User: What surface of the target does this minibinder cover?

The target is an RlpA-like double-psi beta-barrel domain-containing protein from Mycena: MQFTKPIASLAAFVAAASAVTDQASIFTPGGLPGRCGRDIQNSDLAVALSPTNYANGAHCGQVIVFQHNGLSVAASVEDECVACSGNGVDLTSGAFQVLAPLSDGIISVTYTL

The starting binder has 66 residues: PELDYKKIYKMKEEDRKKLAEEYEEALEKGELNEKELQFAARVAQKTEGGQELKERLQKRLAKVRQ

The predicted pose of the binder on its target:
């Protein structure tokens, strides 16, 4: 019985991103392009990320699922939200209203970048 | 201190209107950079009667980003 000693292979692990919770507010881009360069309608399912998470467009076009009180919405990254701190985001009216009434203005959302 | 959308939501309407007027004046003078334009657009968005100003700020923002 002969065992070949395994060479320790460095398996490339993709680090699992952890879910974060922060505030989501509403923006109304009105058909104008966001910082990712695509035109954004208020009714689109789109999100603007904080400056740190925007990371110079590293996530542009990425679809993120946001959760609030058992509801969820998938929105694409299309802009940078300069006044969002930490993991805060801006959702279009179309995306926000899936999660909560627009009159709430700011809600808590959970998502994985 | 950083620009913070939470402050806009907490402001009295009178104060938000005054801030929007200051941003309108700065817009006319060409004194707003990209980050200031986006913040000002949110101030205008939350201000009663601010929709036209918001659209002007957003159009300038789109031009600056080109």
């Amino acid at each position: 019985m002969q065992f070949t000693k395994p060479i320790a292979s460095l398996a490339a692990f993709v680090a699992a991103a952890s879910a974060v919770t922060d505030q989501a507010s509403i923006f109304t881009p009105g058909g104008l392009p966001g910082r990712c360069g695509r035109d954004i309608q208020n009714s689109d399912l789109a999100v603007a990320l904080s400056p740190t998470n925007y990371a110079n467009g590293a996530h542009c076009g990425q679809v993120i699922v946001f959760q609030h009180n058992g509801l969820s919405v998938a929105a694409s990254v299309e802009d940078e939200c300069v006044a969002c701190s930490g993991n805060g985001v801006d959702l279009t009216s179309g995306a926000f209203q899936v999660l909560a009434p627009l009159s709430d203005g700011i809600i808590s959302v959970t998502y994985t970048l | 201190p950083e620009l913070d959308y939470k402050k806009i939501y907490k402001m009295k309407e009178e104060d938000r209107k005054k801030l929007a007027e200051e941003y309108e004046e700065a817009l006319e003078k060409g004194e707003l950079n990209e980050k200031e334009l986006q913040f000002a657009a949110r101030v205008a968005q939350k201000t009663e009667g601010g929709q036209e100003l918001k659209e002007r700020l957003q159009k300038r923002l789109a031009k600056v980003r080109q």

Model: It covers the target's strand and loop from Ser25 to Pro29, the stretch from Leu32 to Arg35, the loop from Asp79 to Ala83, and Asp90, Gly105 and Ile106. The binder's third helix takes the middle, with the first and fourth reaching the edges. All structures here are computed, so every effect on binding is a prediction, not a measurement.

User: The starting binder is the first parent sequence. Its Arg42, in helix 3, forms a salt bridge with target Asp90, hydrogen-bonds to the Ile26 backbone and rests against Phe27. Describe the change in predicted affinity from Arg42→Tyr.

Model: Predicted affinity falls sharply, and the edit is dropped. No reliable bound arrangement emerges. Tyrosine removes the positive charge facing Asp90, and its rigid ring may also fit poorly.

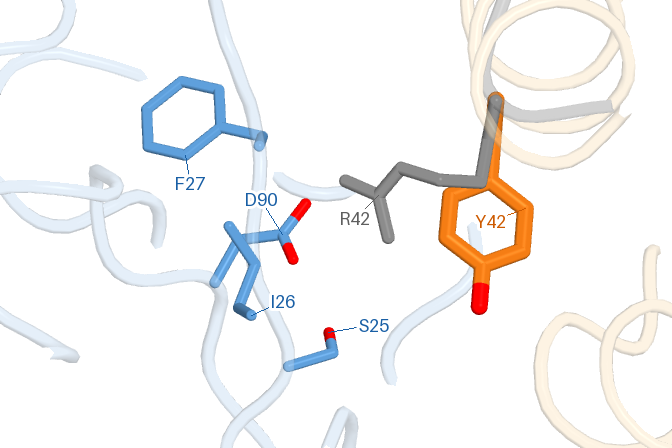
Arg42→Tyr laid onto the parent's pose, with the old side chain gray, the new one orange, and target Ser25, Ile26, Phe27 and Asp90 blue. Dashes in these pictures mark polar contacts in a single prediction; some don't hold up in repeat predictions, and the text doesn't count them.

User: Binder Lys54, in helix 4, hydrogen-bonds to the backbone and side chain of target Thr28. Does Lys54→His weaken binding?

Model: No, it is predicted to strengthen it, and His54 joins the parent sequence. Histidine hydrogen-bonds to the Thr28 side chain and also lies against it, while binder Tyr9 gains a hydrogen bond to the target's Gly105 backbone. A compact polar ring may suit threonine, which offers both a hydroxyl and a methyl group.

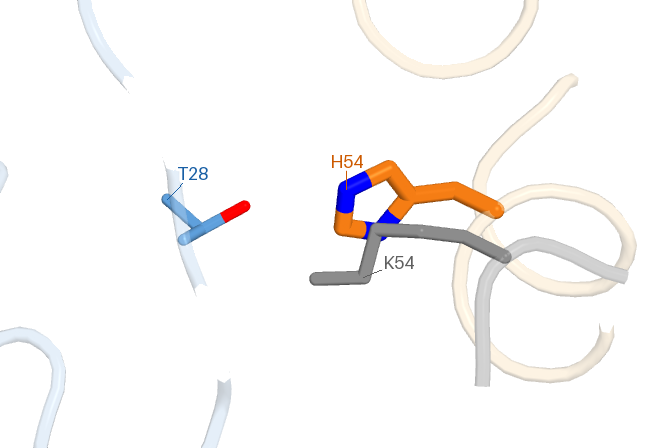
Lys54→His beside target Thr28.

User: Binder Gln45, in helix 3, hydrogen-bonds to target Thr28 and the Ile26 backbone. With Gln45→Phe, does the binder become less sticky?

Model: Yes, it is modelled as less sticky, so the parent stands. Phenylalanine touches Thr28 but makes neither hydrogen bond. Binder Lys35 gains contact with target Ala83, while His54 stops nestling against Thr28. In this parent, the losses seem to outweigh the gains.

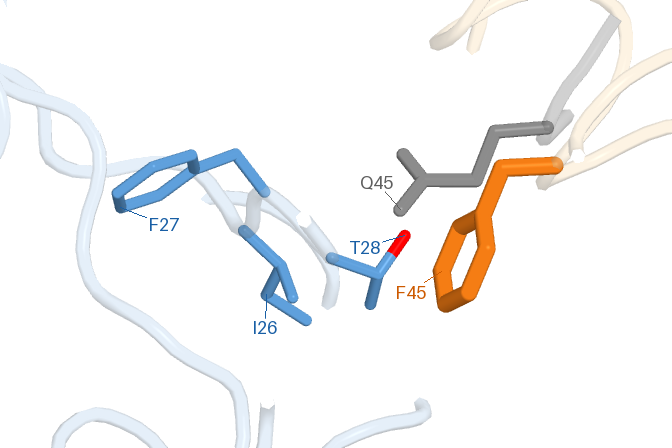
Gln45→Phe with target Ile26, Phe27 and Thr28.

User: Binder Arg42 now hydrogen-bonds to target Ser25 and the Ile26 backbone, and pairs with Asp90. How does predicted affinity change with Arg42→Lys?

Model: Predicted affinity rises, and Lys42 is carried forward. Lysine keeps those interactions, and binder Tyr5 gains contact with Ser25. The site appears to want a positive charge, and may accommodate a slimmer one more easily.

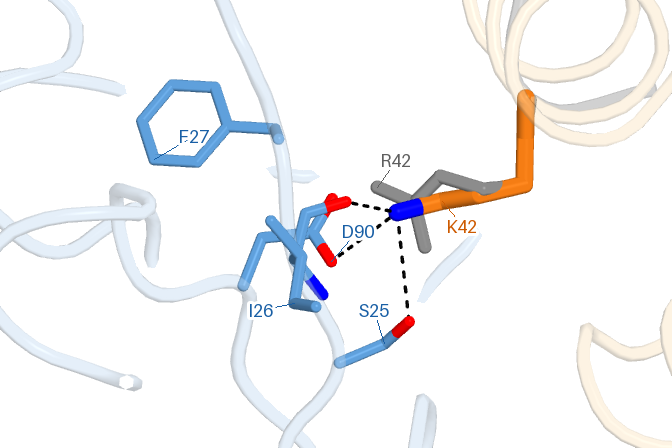
Arg42→Lys among target Ser25, Ile26, Phe27 and Asp90.

User: Binder Lys6, in helix 1, lies against target Gln23 and Ile106. Does Lys6→Ser weaken binding?

Model: No, predicted binding looks about the same, and the parent keeps lysine. Serine only grazes those residues, and binder Tyr5 loses its contact with target Ser25, which suggests that these contacts contribute little.

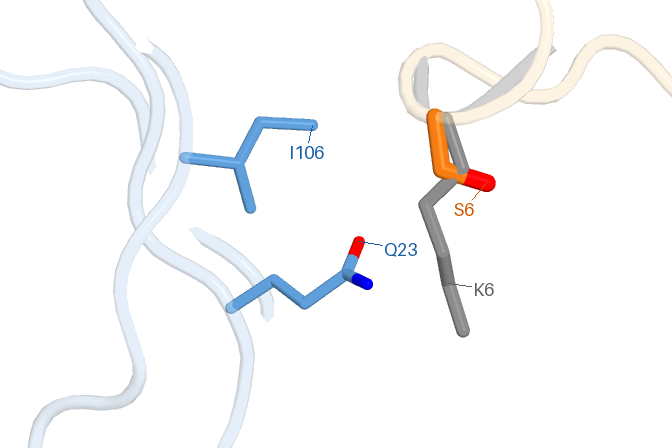
Lys6→Ser near target Gln23 and Ile106.

User: Binder Glu21, in helix 2, has no lasting target contact, while Gln58, in helix 4, hydrogen-bonds to the target's Thr28 backbone. With Glu21→Lys and Gln58→Asn together, is the binder less sticky?

Model: Yes, it is predicted to be far less sticky, and neither edit is kept. The binder has no dependable placement on the target. The charge reversal, the shorter amide or both could be responsible.

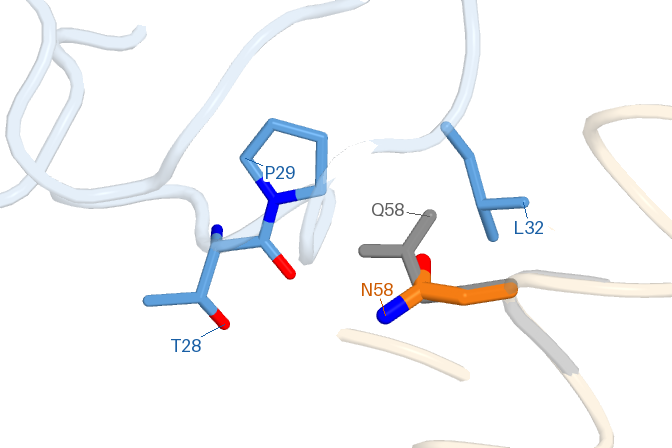
Gln58→Asn in the double variant, laid onto the parent's pose near target Thr28, Pro29 and Leu32.

User: Describe the change in predicted affinity from Gln58→Asn alone, which shortens the side chain bonded to the target's Thr28 backbone.

Model: Predicted affinity falls steeply, so Gln58 stays. Again no convincing complex forms, so this edit is enough to do the damage without Glu21→Lys. Asparagine is one carbon shorter and may struggle to reach Thr28 in this particular parent.

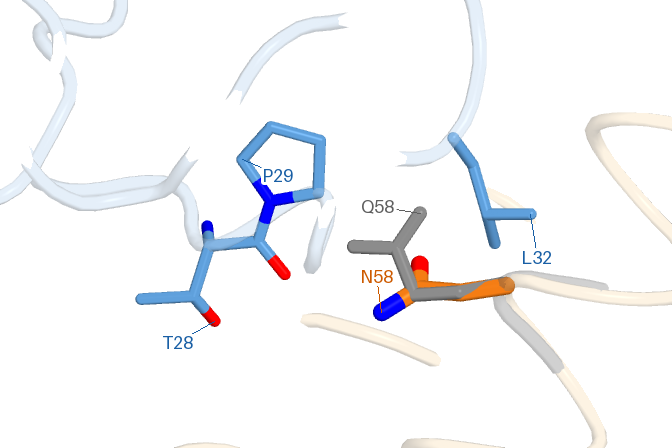
Gln58→Asn alone, laid onto the parent's pose near target Thr28, Pro29 and Leu32.

User: Binder Lys10, in helix 1, makes no consistent target contact, and Gln45 now hydrogen-bonds only to target Thr28. Does combining Lys10→Glu with Gln45→Phe weaken binding?

Model: No, the pair strengthens predicted binding, and both enter the parent sequence. Glu10 has no regular partner on the target, Phe45 rests on Thr28, and binder Gln58 gains contact with target Pro29. Hydrogen bonds from binder Gln38 to the Ala83 backbone and from Lys42 to Ser25 disappear.

Neither edit can take the credit alone. Phe45 was unfavorable earlier, and the difference could come from Glu10, from the intervening switch to Lys42, or from both.

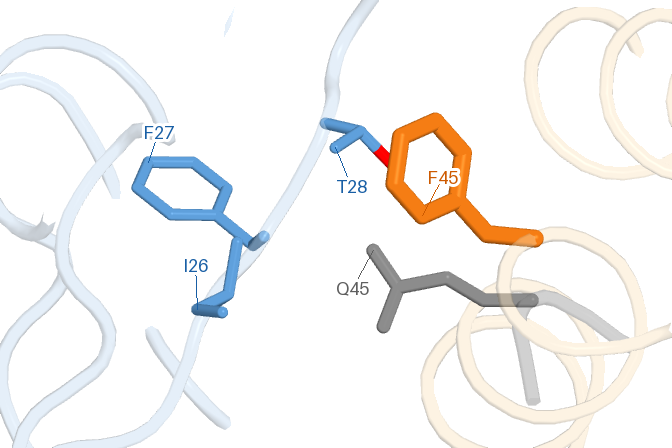
Gln45→Phe in the double variant, with target Ile26, Phe27 and Thr28.

User: Binder Ala26, in helix 2, sits away from the target. With Ala26→Leu, does the binder become less sticky?

Model: No, it is modelled as about equally sticky, and alanine stays. Leucine does not engage the target either, which probably explains why its bulk matters so little.

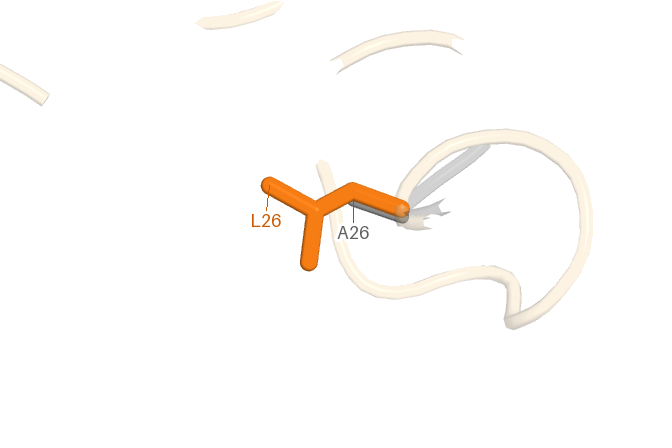
Ala26→Leu, with no target residue close enough to be drawn.

User: Binder Gln58 now touches target Pro29 as well as bonding to the Thr28 backbone. What happens to predicted affinity with Gln58→Asn in this parent?

Model: Predicted affinity holds roughly steady, and the parent retains Gln58. Asparagine makes both contacts this time. Perhaps the binder carrying Glu10 and Phe45 sits so that a shorter amide can reach. An edit's effect can depend heavily on the surrounding sequence.

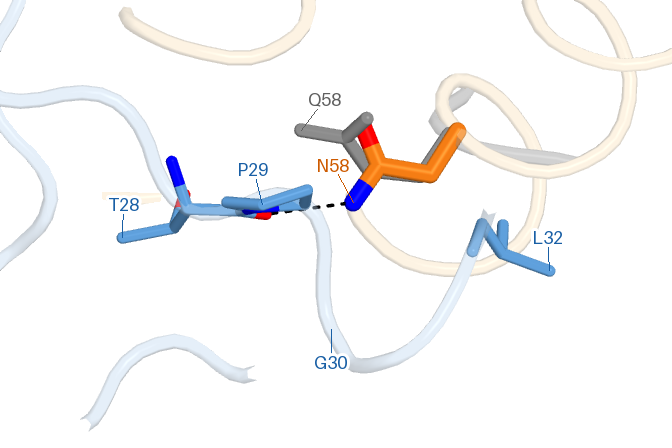
Gln58→Asn beside target Thr28, Pro29, Gly30 and Leu32.

User: Binder Tyr5, in helix 1, lies against target Ser25, Cys81 and Ala83. Does Tyr5→Val weaken binding?

Model: No, computed binding strengthens, and Val5 is kept. Valine trades those partners for target Ile106, which binder Tyr9 stops touching. A small branched hydrocarbon may match isoleucine well, though the contacts alone do not explain why the trade pays.

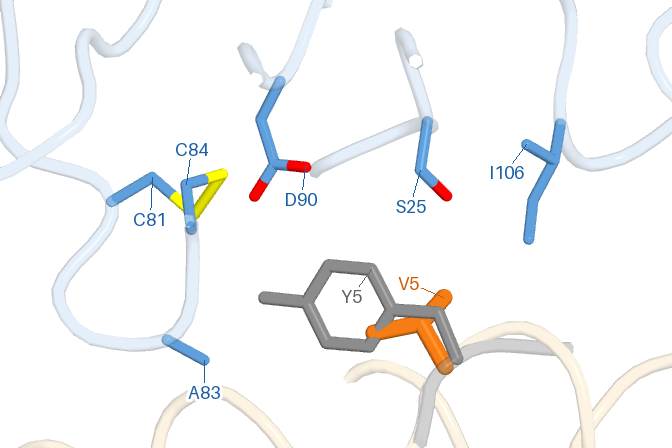
Tyr5→Val with target Ser25, Cys81, Ala83 and Ile106 among the surrounding residues.

User: Binder Glu34, in helix 3, forms a salt bridge with target Arg35, touches Val82 and sits near the similarly charged Glu80. With Glu34→Gln, is the binder less sticky?

Model: Yes, it is expected to be less sticky, so Glu34 remains. Glutamine still touches Val82 but loses the salt bridge. Like-charge pairings ease, both at Glu80 and between binder Arg65 and target Arg35, yet that apparently fails to compensate.

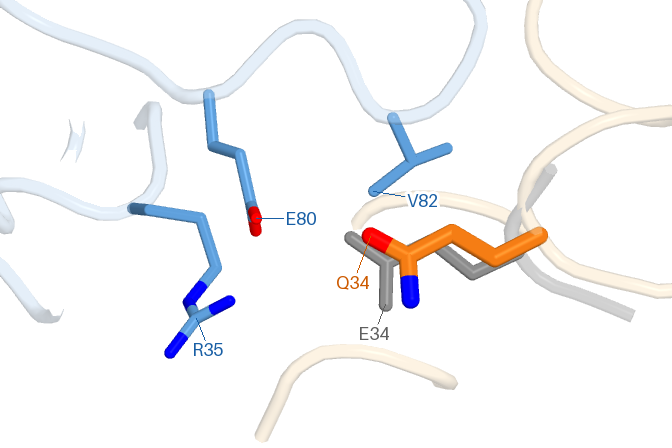
Glu34→Gln with target Arg35, Glu80 and Val82.

User: Binder Lys6 now contacts just Ile106 on the target. Describe the change in predicted affinity from Lys6→Arg.

Model: Predicted affinity is essentially unchanged, and the edit is not adopted. Arginine leans on Ile106 as lysine does. Together with the serine trial, this suggests a tolerant position.

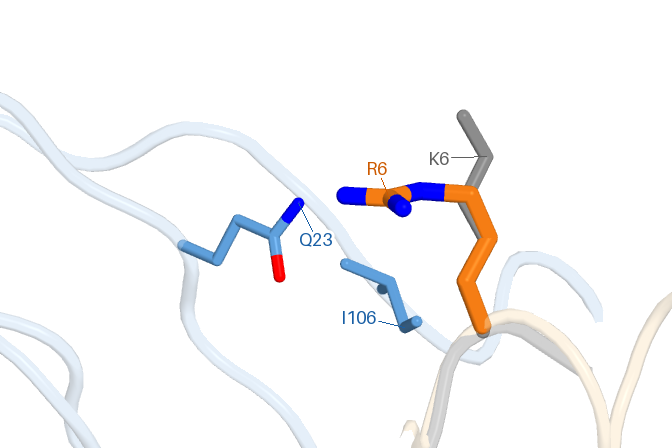
Lys6→Arg near target Gln23 and Ile106.

User: Binder Glu34 still pairs with target Arg35, beside Glu80 and Val82. Does Glu34→Phe weaken binding?

Model: Yes, predicted binding weakens greatly, and the edit is discarded. There is no trustworthy bound structure to inspect. Phenylalanine cannot form the salt bridge, and its large ring may also crowd this charged patch.

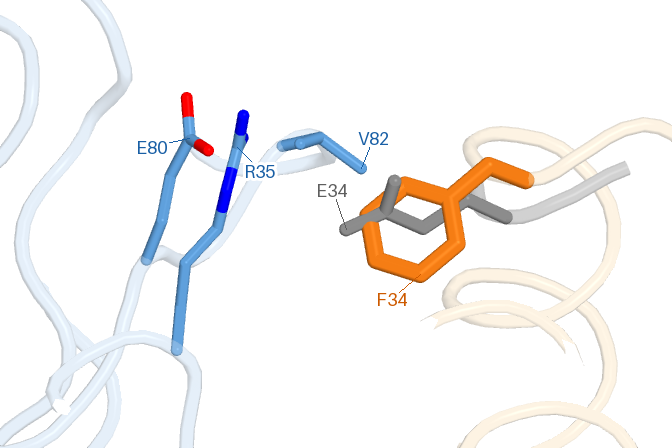
Glu34→Phe laid onto the parent's pose, with target Arg35, Glu80 and Val82.

User: Binder Ala62, in helix 4, only brushes target Leu32. With Ala62→Val, does the binder become less sticky?

Model: No, it is predicted to become stickier, and Val62 joins the parent sequence. Valine settles against target Leu32 and Pro33. Its extra methyl groups probably fill space beside these nonpolar side chains.

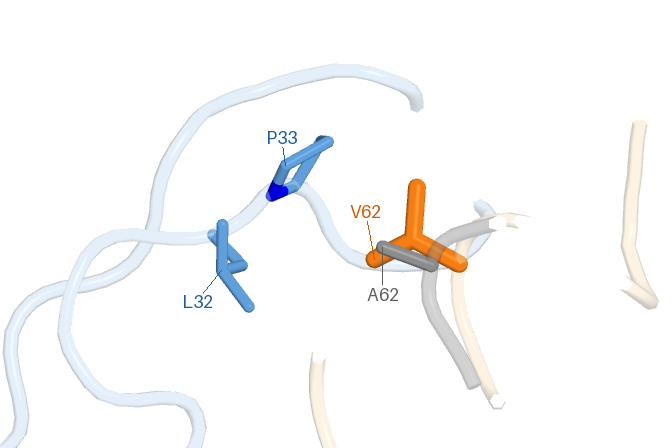
Ala62→Val beside target Leu32 and Pro33.

User: Glu34→Val replaces the binder glutamate that bridges to target Arg35 and touches Val82. How does predicted affinity change?

Model: Predicted affinity falls, and glutamate stays. Valine preserves the Val82 contact without the salt bridge, and binder Lys42 loses a hydrogen bond to target Ser25 that the parent had regained. All three replacements at position 34 point to the value of its negative charge.

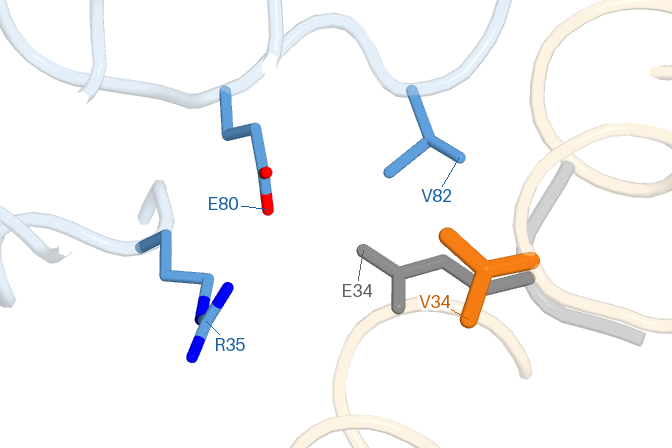
Glu34→Val with target Arg35, Glu80 and Val82.

User: Binder Glu28, in helix 2, has no stable contact with the target. Does Glu28→Asp weaken binding?

Model: No, modelled binding looks unaffected, and the parent stands. Aspartate keeps the charge and also stays off the interface, so the target probably sees little difference.

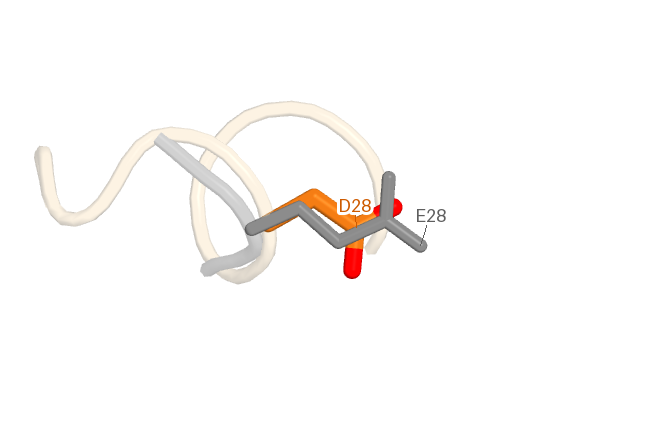
Glu28→Asp, with no target residue near enough to show.

User: Which design comes out best, and what does this target want from a binder?

Model: The best design in these predictions is: PELDVKKIYEMKEEDRKKLAEEYEEALEKGELNEKELQFAAKVAFKTEGGQELHERLQKRLVKVRQ

It carries Tyr5→Val, Lys10→Glu, Arg42→Lys, Gln45→Phe, Lys54→His and Ala62→Val. Its predicted binding is far better than the starting binder's, and its interface is modelled with confidence.

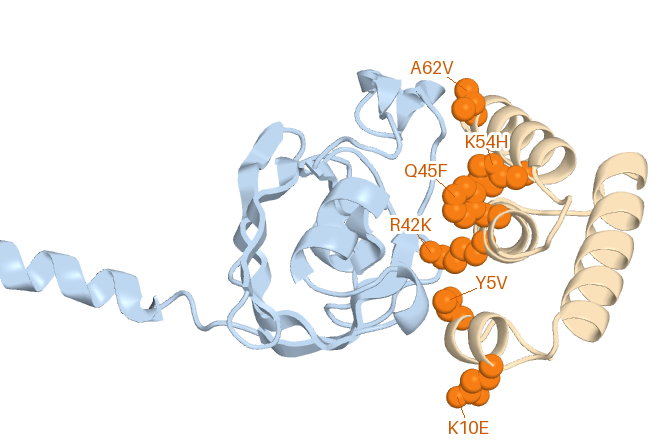
The final complex, with the target pale blue, the binder pale orange and side chains that differ from the start as orange spheres.

The predictions favor two charged anchors on binder helix 3. Position 42 suits lysine, which pairs with target Asp90 and hydrogen-bonds to Ser25 and the Ile26 backbone. Position 34 suits glutamate, which pairs with target Arg35. Between them, binder Lys35 and Gln38 hold the target loop around Val82, though no trial tests them. Binder Tyr9, on Gly105, and Arg65, paired with Asp79, are likewise untested.

Around target Thr28, the predictions favor histidine at binder position 54 and an amide at 58, with glutamine the safer length. Phenylalanine at 45 is favored only in the company of Glu10 and Lys42. At the edges, small branched hydrophobic side chains do well: binder Val5 against target Ile106, and Val62 against Leu32 and Pro33.

The edits tried at binder positions 6, 26 and 28 make little difference. The predictions argue against removing either anchor's charge, above all with an aromatic ring, and against assuming that an edit behaves alike in every parent sequence.